Biochemist: How does a nanobody grip a site where hydrophobic side chains lie among charged and polar ones? It has to cover the former without stranding the latter. The target is truncated ORF1 from Circovirus.

Target sequence: MPSKKSGRSGPQPHKRWVFTLNNPSEDERKKIRELPISLFDYFIVGEEGNEEGRTPHLQGFANFVKKQTFNKVKWYFGARCHIEKAKGTDQQNKEYCSKEGNLLIECGAPYYSFRV

Starting nanobody: QVQLQESGGGLVQAGGSLRLSCAASGGTFSRYDMAWFRQAPGKAREFAAGINADGSYTDYEDSVKGRFTISRDNAKNTMYLQMNSLKPEDTAVYYCAASEHRFPFMLTSEDFYQYWGKGTQVTVSS

The two are predicted to dock like this:
Amino acid sequence: MPSKKSGRSGPQPHKRWVFTLNNPSEDERKKIRELPISLFDYFIVGEEGNEEGRTPHLQGFANFVKKQTFNKVKWYFGARCHIEKAKGTDQQNKEYCSKEGNLLIECGAPYYSFRV
Amino acid sequence: QVQLQESGGGLVQAGGSLRLSCAASGGTFSRYDMAWFRQAPGKAREFAAGINADGSYTDYEDSVKGRFTISRDNAKNTMYLQMNSLKPEDTAVYYCAASEHRFPFMLTSEDFYQYWGKGTQVTVSS
Repeated sequence: MPSKKSGRSGPQPHKRWVFTLNNPSEDERKKIRELPISLFDYFIVGEEGNEEGRTPHLQGFANFVKKQTFNKVKWYFGARCHIEKAKGTDQQNKEYCSKEGNLLIECGAPYYSFRV
Repeated sequence: QVQLQESGGGLVQAGGSLRLSCAASGGTFSRYDMAWFRQAPGKAREFAAGINADGSYTDYEDSVKGRFTISRDNAKNTMYLQMNSLKPEDTAVYYCAASEHRFPFMLTSEDFYQYWGKGTQVTVSS
């Protein structure tokens, strides 16, 4: 079972990350919205669940210009965020984060499925 | 509001198999991403396996890949975990969980899930 608790080798930096944040406060939303756009090759955050009977939440994807450690990404997005290394292409993540049509922020352009 | 109930836990010898079920009621089951988490005594609850709403995407914790298979039957409002080649370290309370957010790249995140079952005990004896 892989675990961060066995991380005597240290966290590996990674370029692409996803996150969620349930019941975001206005301060938490503002922190994310005001991140410098120069950090990202592509960044998108959707706001979802604002309908009656659902849980408000943010769903986000970041393709950083430079690889970032887990702790740095936590610092950028906020301590209450759950973050993970991204899976799927930038375009697939864009589609998932924008599926309800309400964006907190989108900047840059998604990469194609290959690095170049 | 969906309600989740696990079943199928029990005592089994190492190398054996169990099949867990998670029955859902009170919602539109086919719209939820689902997962199994497990919590061994004295440890944090951790992701074991996840499946998206239509069953087209699955994810597994490395330690269970090849031994566990997650599946769902949307007509029966039930998710399953087939557990083969069980080891003593698989001993845990297993929880099913559901999320309306439908973001399969977050299936491993505990905070992604809004609805949880009460858990079923799996004990693997050596």

Structural biologist: Every structure and outcome here is a computed prediction, with nothing measured experimentally. Numbering runs sequentially along each chain, without an antibody scheme. The starting binder uses mostly CDR3, which lies across target strands bearing Val18, His57 and His82, a helix bearing Tyr96, and nearby loops. From CDR2, Asp59 forms a salt bridge with target Lys87. Each mutant is built on and compared with the reference, the best design so far.

Biochemist: What does H101R do in CDR3?

Structural biologist: It is expected to hurt. Binder His101 hydrogen-bonds to target Asn22 and His57, rests against the latter, and bonds through its backbone to target Lys99. The longer, charged arginine may fit poorly where a ring sits, but the mutant has no reliable pose to confirm that.

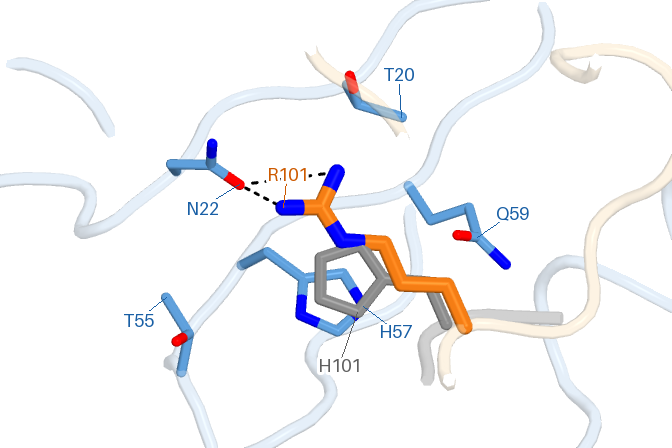
H101R near target Asn22, His57 and Gln59, with the old side chain gray, the new one orange and target residues blue. Here and below, any dashes link polar atoms that lie close in one sampled model; a bond that most other predictions lack is treated as absent in the text.

Biochemist: And E100I with R102K?

Structural biologist: That mutant ranks lower. Binder Glu100 lies against target Arg54, forms a salt bridge with it, and hydrogen-bonds to the backbone of target Thr55. Binder Arg102 only grazes the target's Tyr96, Lys99 and Glu100. The new contacts are uncertain, though losing the carboxylate is a plausible cost.

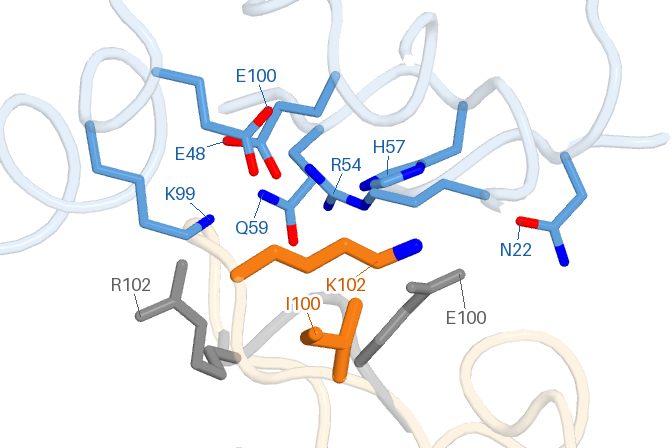
E100I and R102K overlaid on the reference pose, near target Arg54, Lys99 and Glu100.

Biochemist: How about Y57N in CDR2, together with E100G and P104V?

Structural biologist: Predicted binding is weaker, with no dependable placement. Binder Tyr57 only brushes target Lys87, while Pro104 sits against target Tyr96. Glycine cannot keep the salt bridge to target Arg54, and adding it while removing proline may loosen the loop.

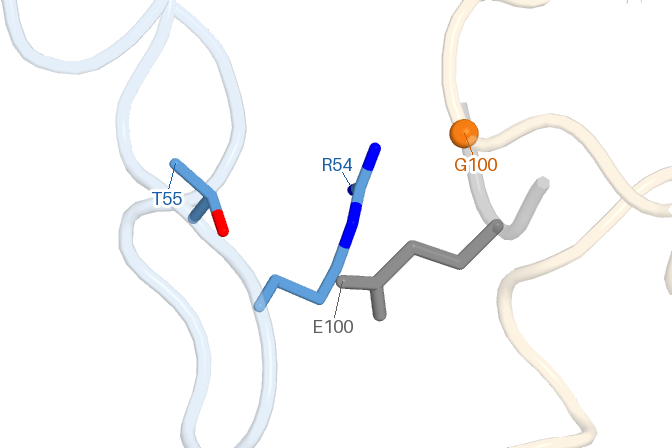
E100G beside target Arg54 and Thr55.

Biochemist: What comes of D33A, S99T and T108Y?

Structural biologist: They come out behind in the prediction. Binder Asp33, in CDR1, and Ser99 have no persistent target contact, but Thr108 hydrogen-bonds to target Glu84. Tyrosine's hydroxyl may reach too far to replace that bond. The pose is unresolved, however, and the other substitutions could affect loop shape.

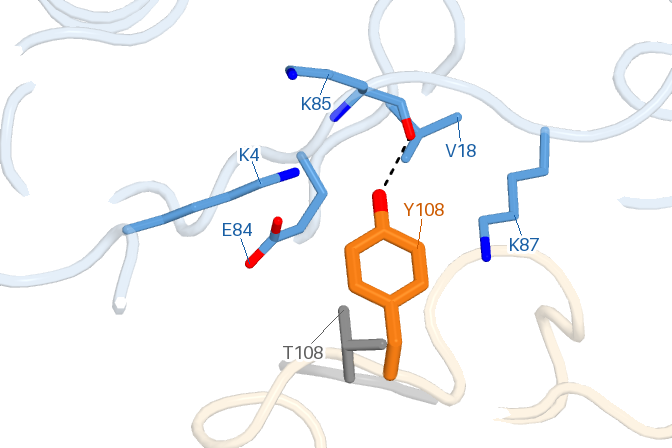
T108Y with target Val18, Glu84 and Lys87.

Biochemist: What about F112V alone?

Structural biologist: It is computed to be unfavorable. Binder Phe112 only skims target Thr20, and the mutant cannot be placed reliably, so the contacts don't explain this. Perhaps the ring supports CDR3 itself.

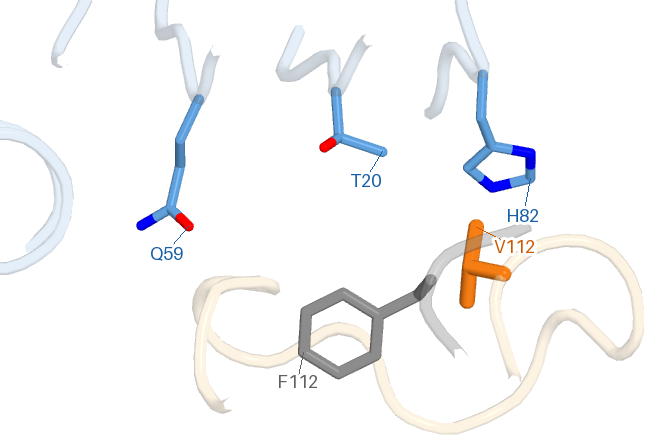
F112V near target Thr20, Gln59 and His82.

Biochemist: How do T108I and S109R fare?

Structural biologist: The pair ranks lower. Binder Thr108 and Ser109 hydrogen-bond to target Glu84 and His82 respectively, along one strand. Isoleucine has no hydroxyl and arginine is far larger than serine, so I infer that small polar groups fit better, although the new arrangement is unclear.

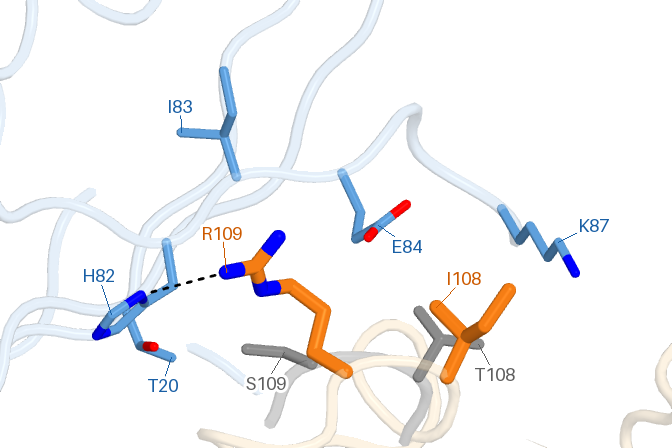
T108I and S109R beside target His82, Ile83 and Glu84.

Biochemist: And the combination F105E, M106L and D111T?

Structural biologist: It is expected to hurt. Binder Phe105 nestles between target loop residues Lys87 and Gly88 and helix residues Gln92, Asn93 and Tyr96. Met106 covers target Val18, Phe19, Thr20 and His82, while Asp111 bonds through its backbone to target Asn22. Burying a charge in place of the ring could be costly, but no trustworthy pose emerges and the effects are inseparable.

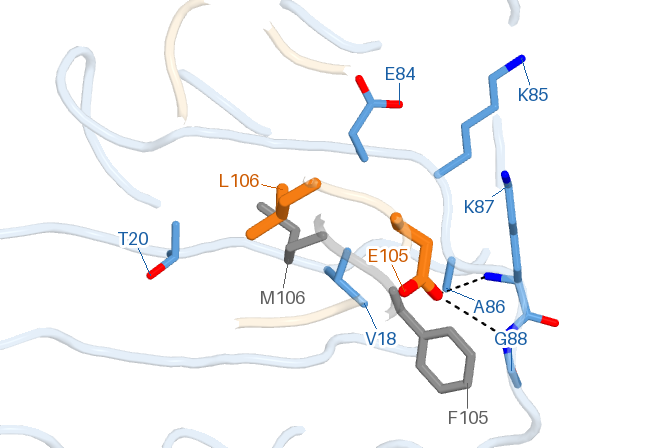
F105E and M106L among target Val18, Thr20, Lys87 and Gly88.

Biochemist: What if F105L comes with F112G?

Structural biologist: Predicted binding is weaker, and the geometry is uncertain. Leucine stays hydrophobic but lacks the flat face that binder Phe105 offers the target helix. Glycine also removes the ring at 112, whose replacement alone is already unfavorable, so either could be responsible.

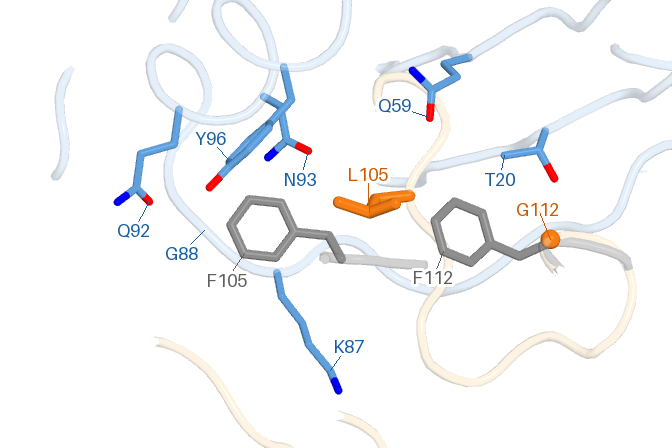
F105L and F112G superimposed on the reference pose, with target Thr20, Lys87 and Tyr96.

Biochemist: Where do D33N, E100D and M106G land?

Structural biologist: Behind the reference in the prediction, without a settled pose. Glycine removes the side chain covering the target's Val18 patch. Aspartate keeps the charge facing target Arg54 with less reach, and binder Asp33 has no steady contact to lose. I suspect the missing methionine, though it isn't isolated.

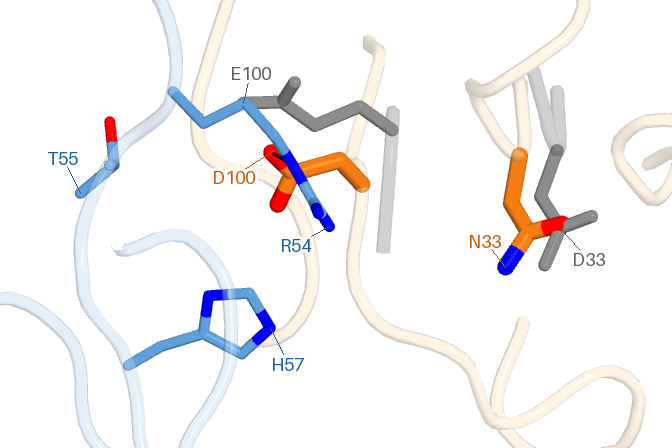
E100D and D33N with target Arg54, Thr55 and His57.

Biochemist: What about E100F, R102E and M106S?

Structural biologist: Together they are computed to be unfavorable. Phenylalanine cannot form the salt bridge to target Arg54, serine offers less packing surface than methionine, and the new glutamate might repel target Glu100. These are inferences, since the mutant's position is poorly defined.

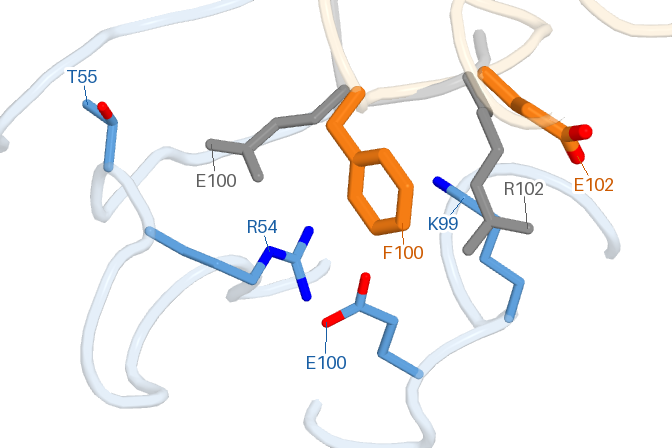
R102E and E100F laid onto the reference pose, near target Arg54, Lys99 and Glu100.

Biochemist: And R102Y by itself?

Structural biologist: It ranks lower, so the starting design remains the reference. Binder Arg102 makes only glancing contact around target Lys99, and the tyrosine mutant has no convincing placement. The contacts leave this unexplained.

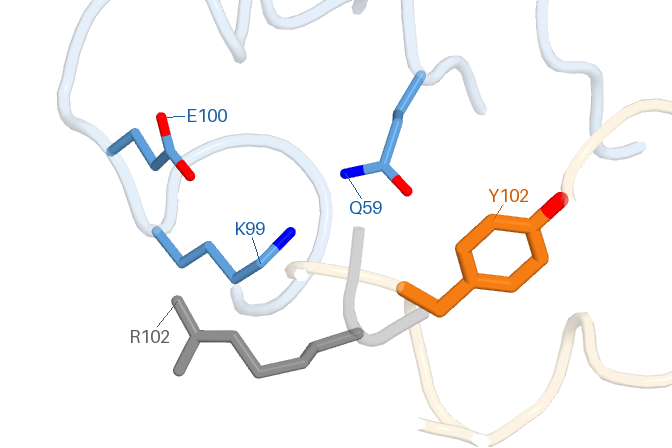
R102Y overlaid on the reference pose, beside target Gln59, Lys99 and Glu100.

Biochemist: What happens with R102Q, F105Y and S109T?

Structural biologist: Predicted binding is stronger, and all three enter the reference. Binder Gln102 gains a backbone hydrogen bond to target Lys99. Tyr105 keeps the ring's packing against target Lys87, Gly88, Asn93 and Tyr96, though not Gln92. Thr109 stays against target His82 but shifts its hydrogen bond to Glu84, and binder Phe112 settles onto target Thr20. Conserving the ring and small hydroxyl may preserve the fit, but no substitution earns individual credit.

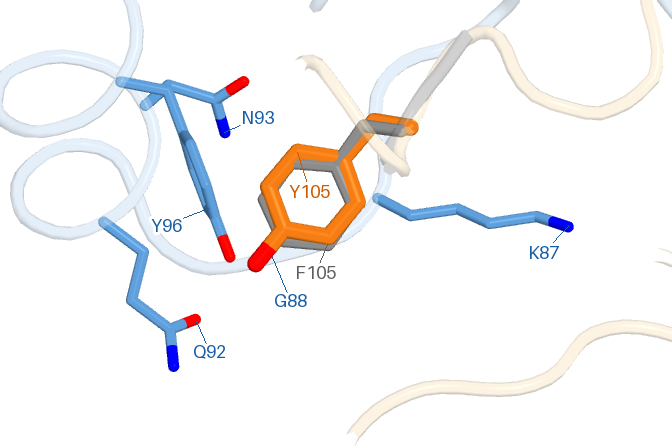
F105Y among target Lys87, Gly88, Gln92, Asn93 and Tyr96.

Biochemist: From there, what do F103V and T108S do?

Structural biologist: They are expected to hurt a great deal. Binder Phe103 fits against target Val18, Gln59, Tyr96 and Cys97, spanning strands and helix, and valine is probably too short for that. Serine retains a hydroxyl that might reach target Glu84, but it could still contribute to the loss, and the new contacts are undetermined.

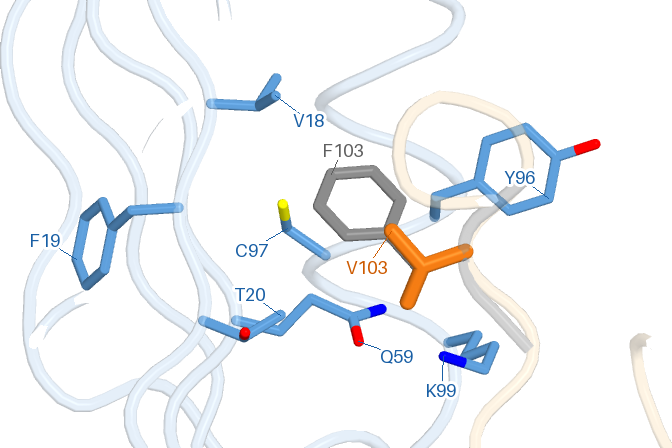
F103V superimposed on the reference pose, with target Val18, Gln59, Tyr96 and Cys97.

Biochemist: How about H101Y with Q102R?

Structural biologist: This mutant comes out ahead in the prediction and becomes the reference. Binder Tyr101 loses histidine's hydrogen bond to target His57 but still lies against it, keeps the bonds to target Asn22 and Lys99, and adds packing against Asn22. The restored Arg102 retains the backbone bond to target Lys99 and now leans against that residue too, while binder Phe112 loses its packing with target Thr20. The added packing may explain the gain, through either substitution.

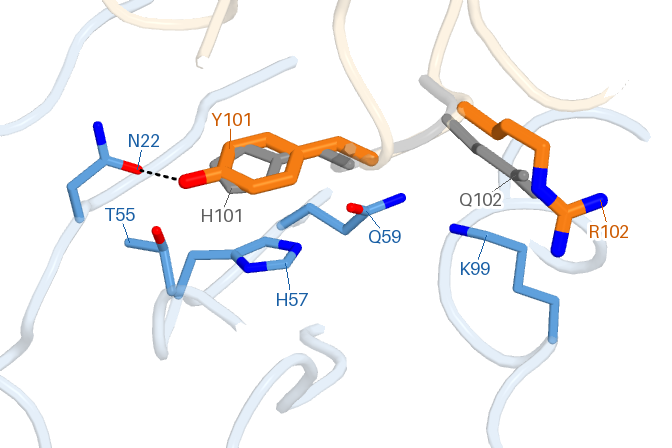
H101Y and Q102R near target Asn22, His57 and Lys99.

Biochemist: What does D111G do?

Structural biologist: It is computed to be favorable and is carried forward. In the current reference, binder Asp111 touches and hydrogen-bonds to target His82. Glycine gives that up and keeps only the backbone bond to target Asn22, so contacts alone don't explain the gain. It may ease a backbone turn or avoid the cost of partly burying a charge.

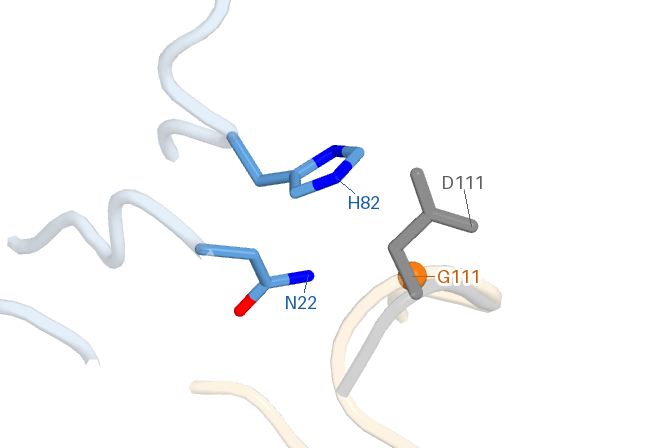
D111G beside target Asn22 and His82.

Biochemist: And E100T, P104V and Q114V?

Structural biologist: Predicted binding is far weaker, with no credible pose. Threonine lacks the charge for target Arg54, and valine replaces the rigid proline against target Tyr96. Binder Gln114 scarcely reaches target Thr55. This echoes the earlier mutant that changes both 100 and 104, again without separating them.

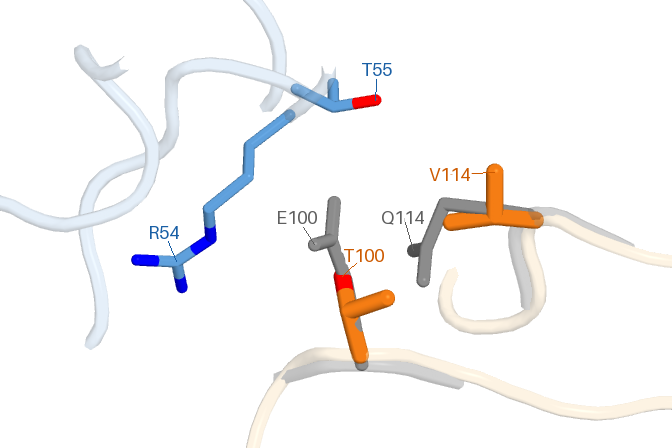
E100T and Q114V laid onto the reference pose, near target Arg54 and Thr55.

Biochemist: How does M106H with T109Y compare?

Structural biologist: It ranks much lower. Binder Met106 now spans target Val18, Phe19, Thr20, His82 and Glu84, with Thr109 also engaging His82 and Glu84. Rigid rings may crowd this shared surface, and histidine is more polar than methionine, though the modelled complex is too uncertain to show a clash.

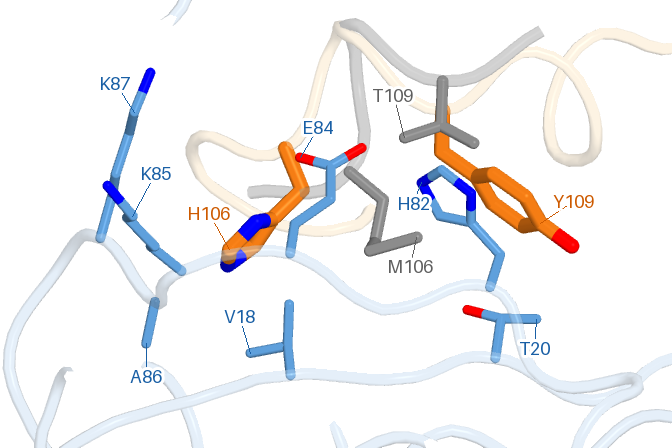
M106H and T109Y with target Val18, Thr20, His82 and Glu84.

Biochemist: What about E100D with Y101H?

Structural biologist: Predicted binding is about unchanged, so the reference stays. Binder Asp100 keeps the salt bridge and packing with target Arg54, trading the bond to Thr55 for a backbone bond to Arg54. His101 regains its hydrogen bond to target His57 but loses packing against Asn22. Elsewhere, Thr109 gains packing with target Glu84, while Tyr105 loses it with target Val18 and Met106 with target Thr20. Both substitutions seem tolerated, though opposing effects could cancel.

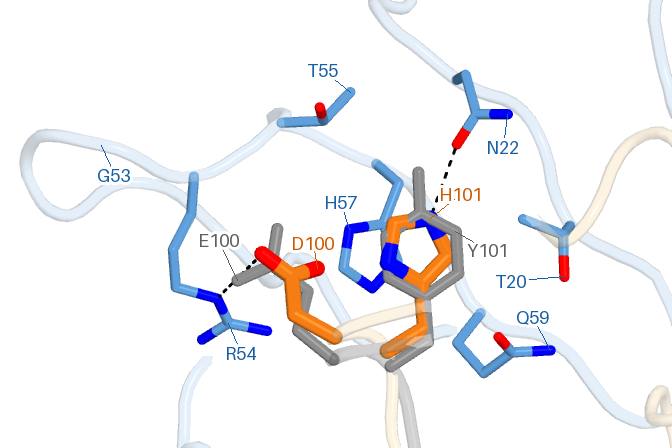
Y101H and E100D near target Asn22, Arg54, Thr55 and His57.

Biochemist: Which design is best overall?

Structural biologist: The one carrying H101Y, F105Y, S109T and D111G, with Arg102 restored. It ranks far higher than the start, and its interface is predicted with confidence.

Final nanobody: QVQLQESGGGLVQAGGSLRLSCAASGGTFSRYDMAWFRQAPGKAREFAAGINADGSYTDYEDSVKGRFTISRDNAKNTMYLQMNSLKPEDTAVYYCAASEYRFPYMLTTEGFYQYWGKGTQVTVSS

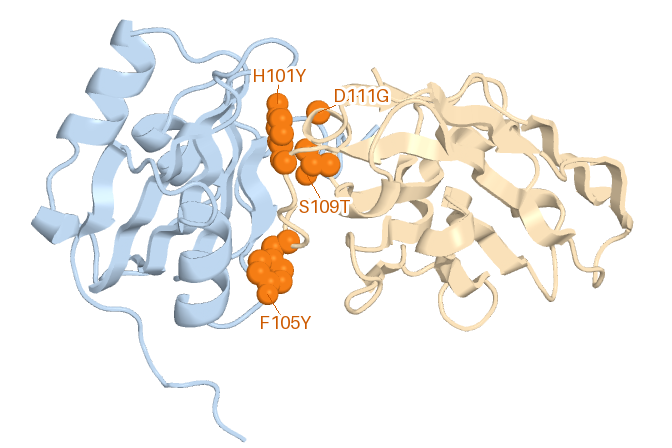
The whole final complex, with the target pale blue, the binder pale orange and side chains that differ from the start as orange spheres.

Biochemist: So what does this target want from a binder?

Structural biologist: The predictions favor a CDR3 with a hydrophobic center: Phe103 between the target's strands and helix, Pro104 and an aromatic ring at 105 against target Tyr96, and flexible Met106 over target Val18. Around it they favor an acid at binder position 100 for target Arg54, tyrosine or histidine at 101 for target Asn22 and His57, and small hydroxyl residues at 108 and 109 for target His82 and Glu84. Glycine suits 111, where the backbone supplies the bond. Arginine or glutamine at 102 appears in improved designs, and binder Asp59 pairs with target Lys87, though it is never varied.

They disfavor arginine at 101, tyrosine at 102 and valine at 112, each on its own, so even a lightly touching residue can matter. They also argue against removing the acid at 100, shrinking or charging the hydrophobic center, and adding bulk at 108 or 109, although that advice rests on combined substitutions.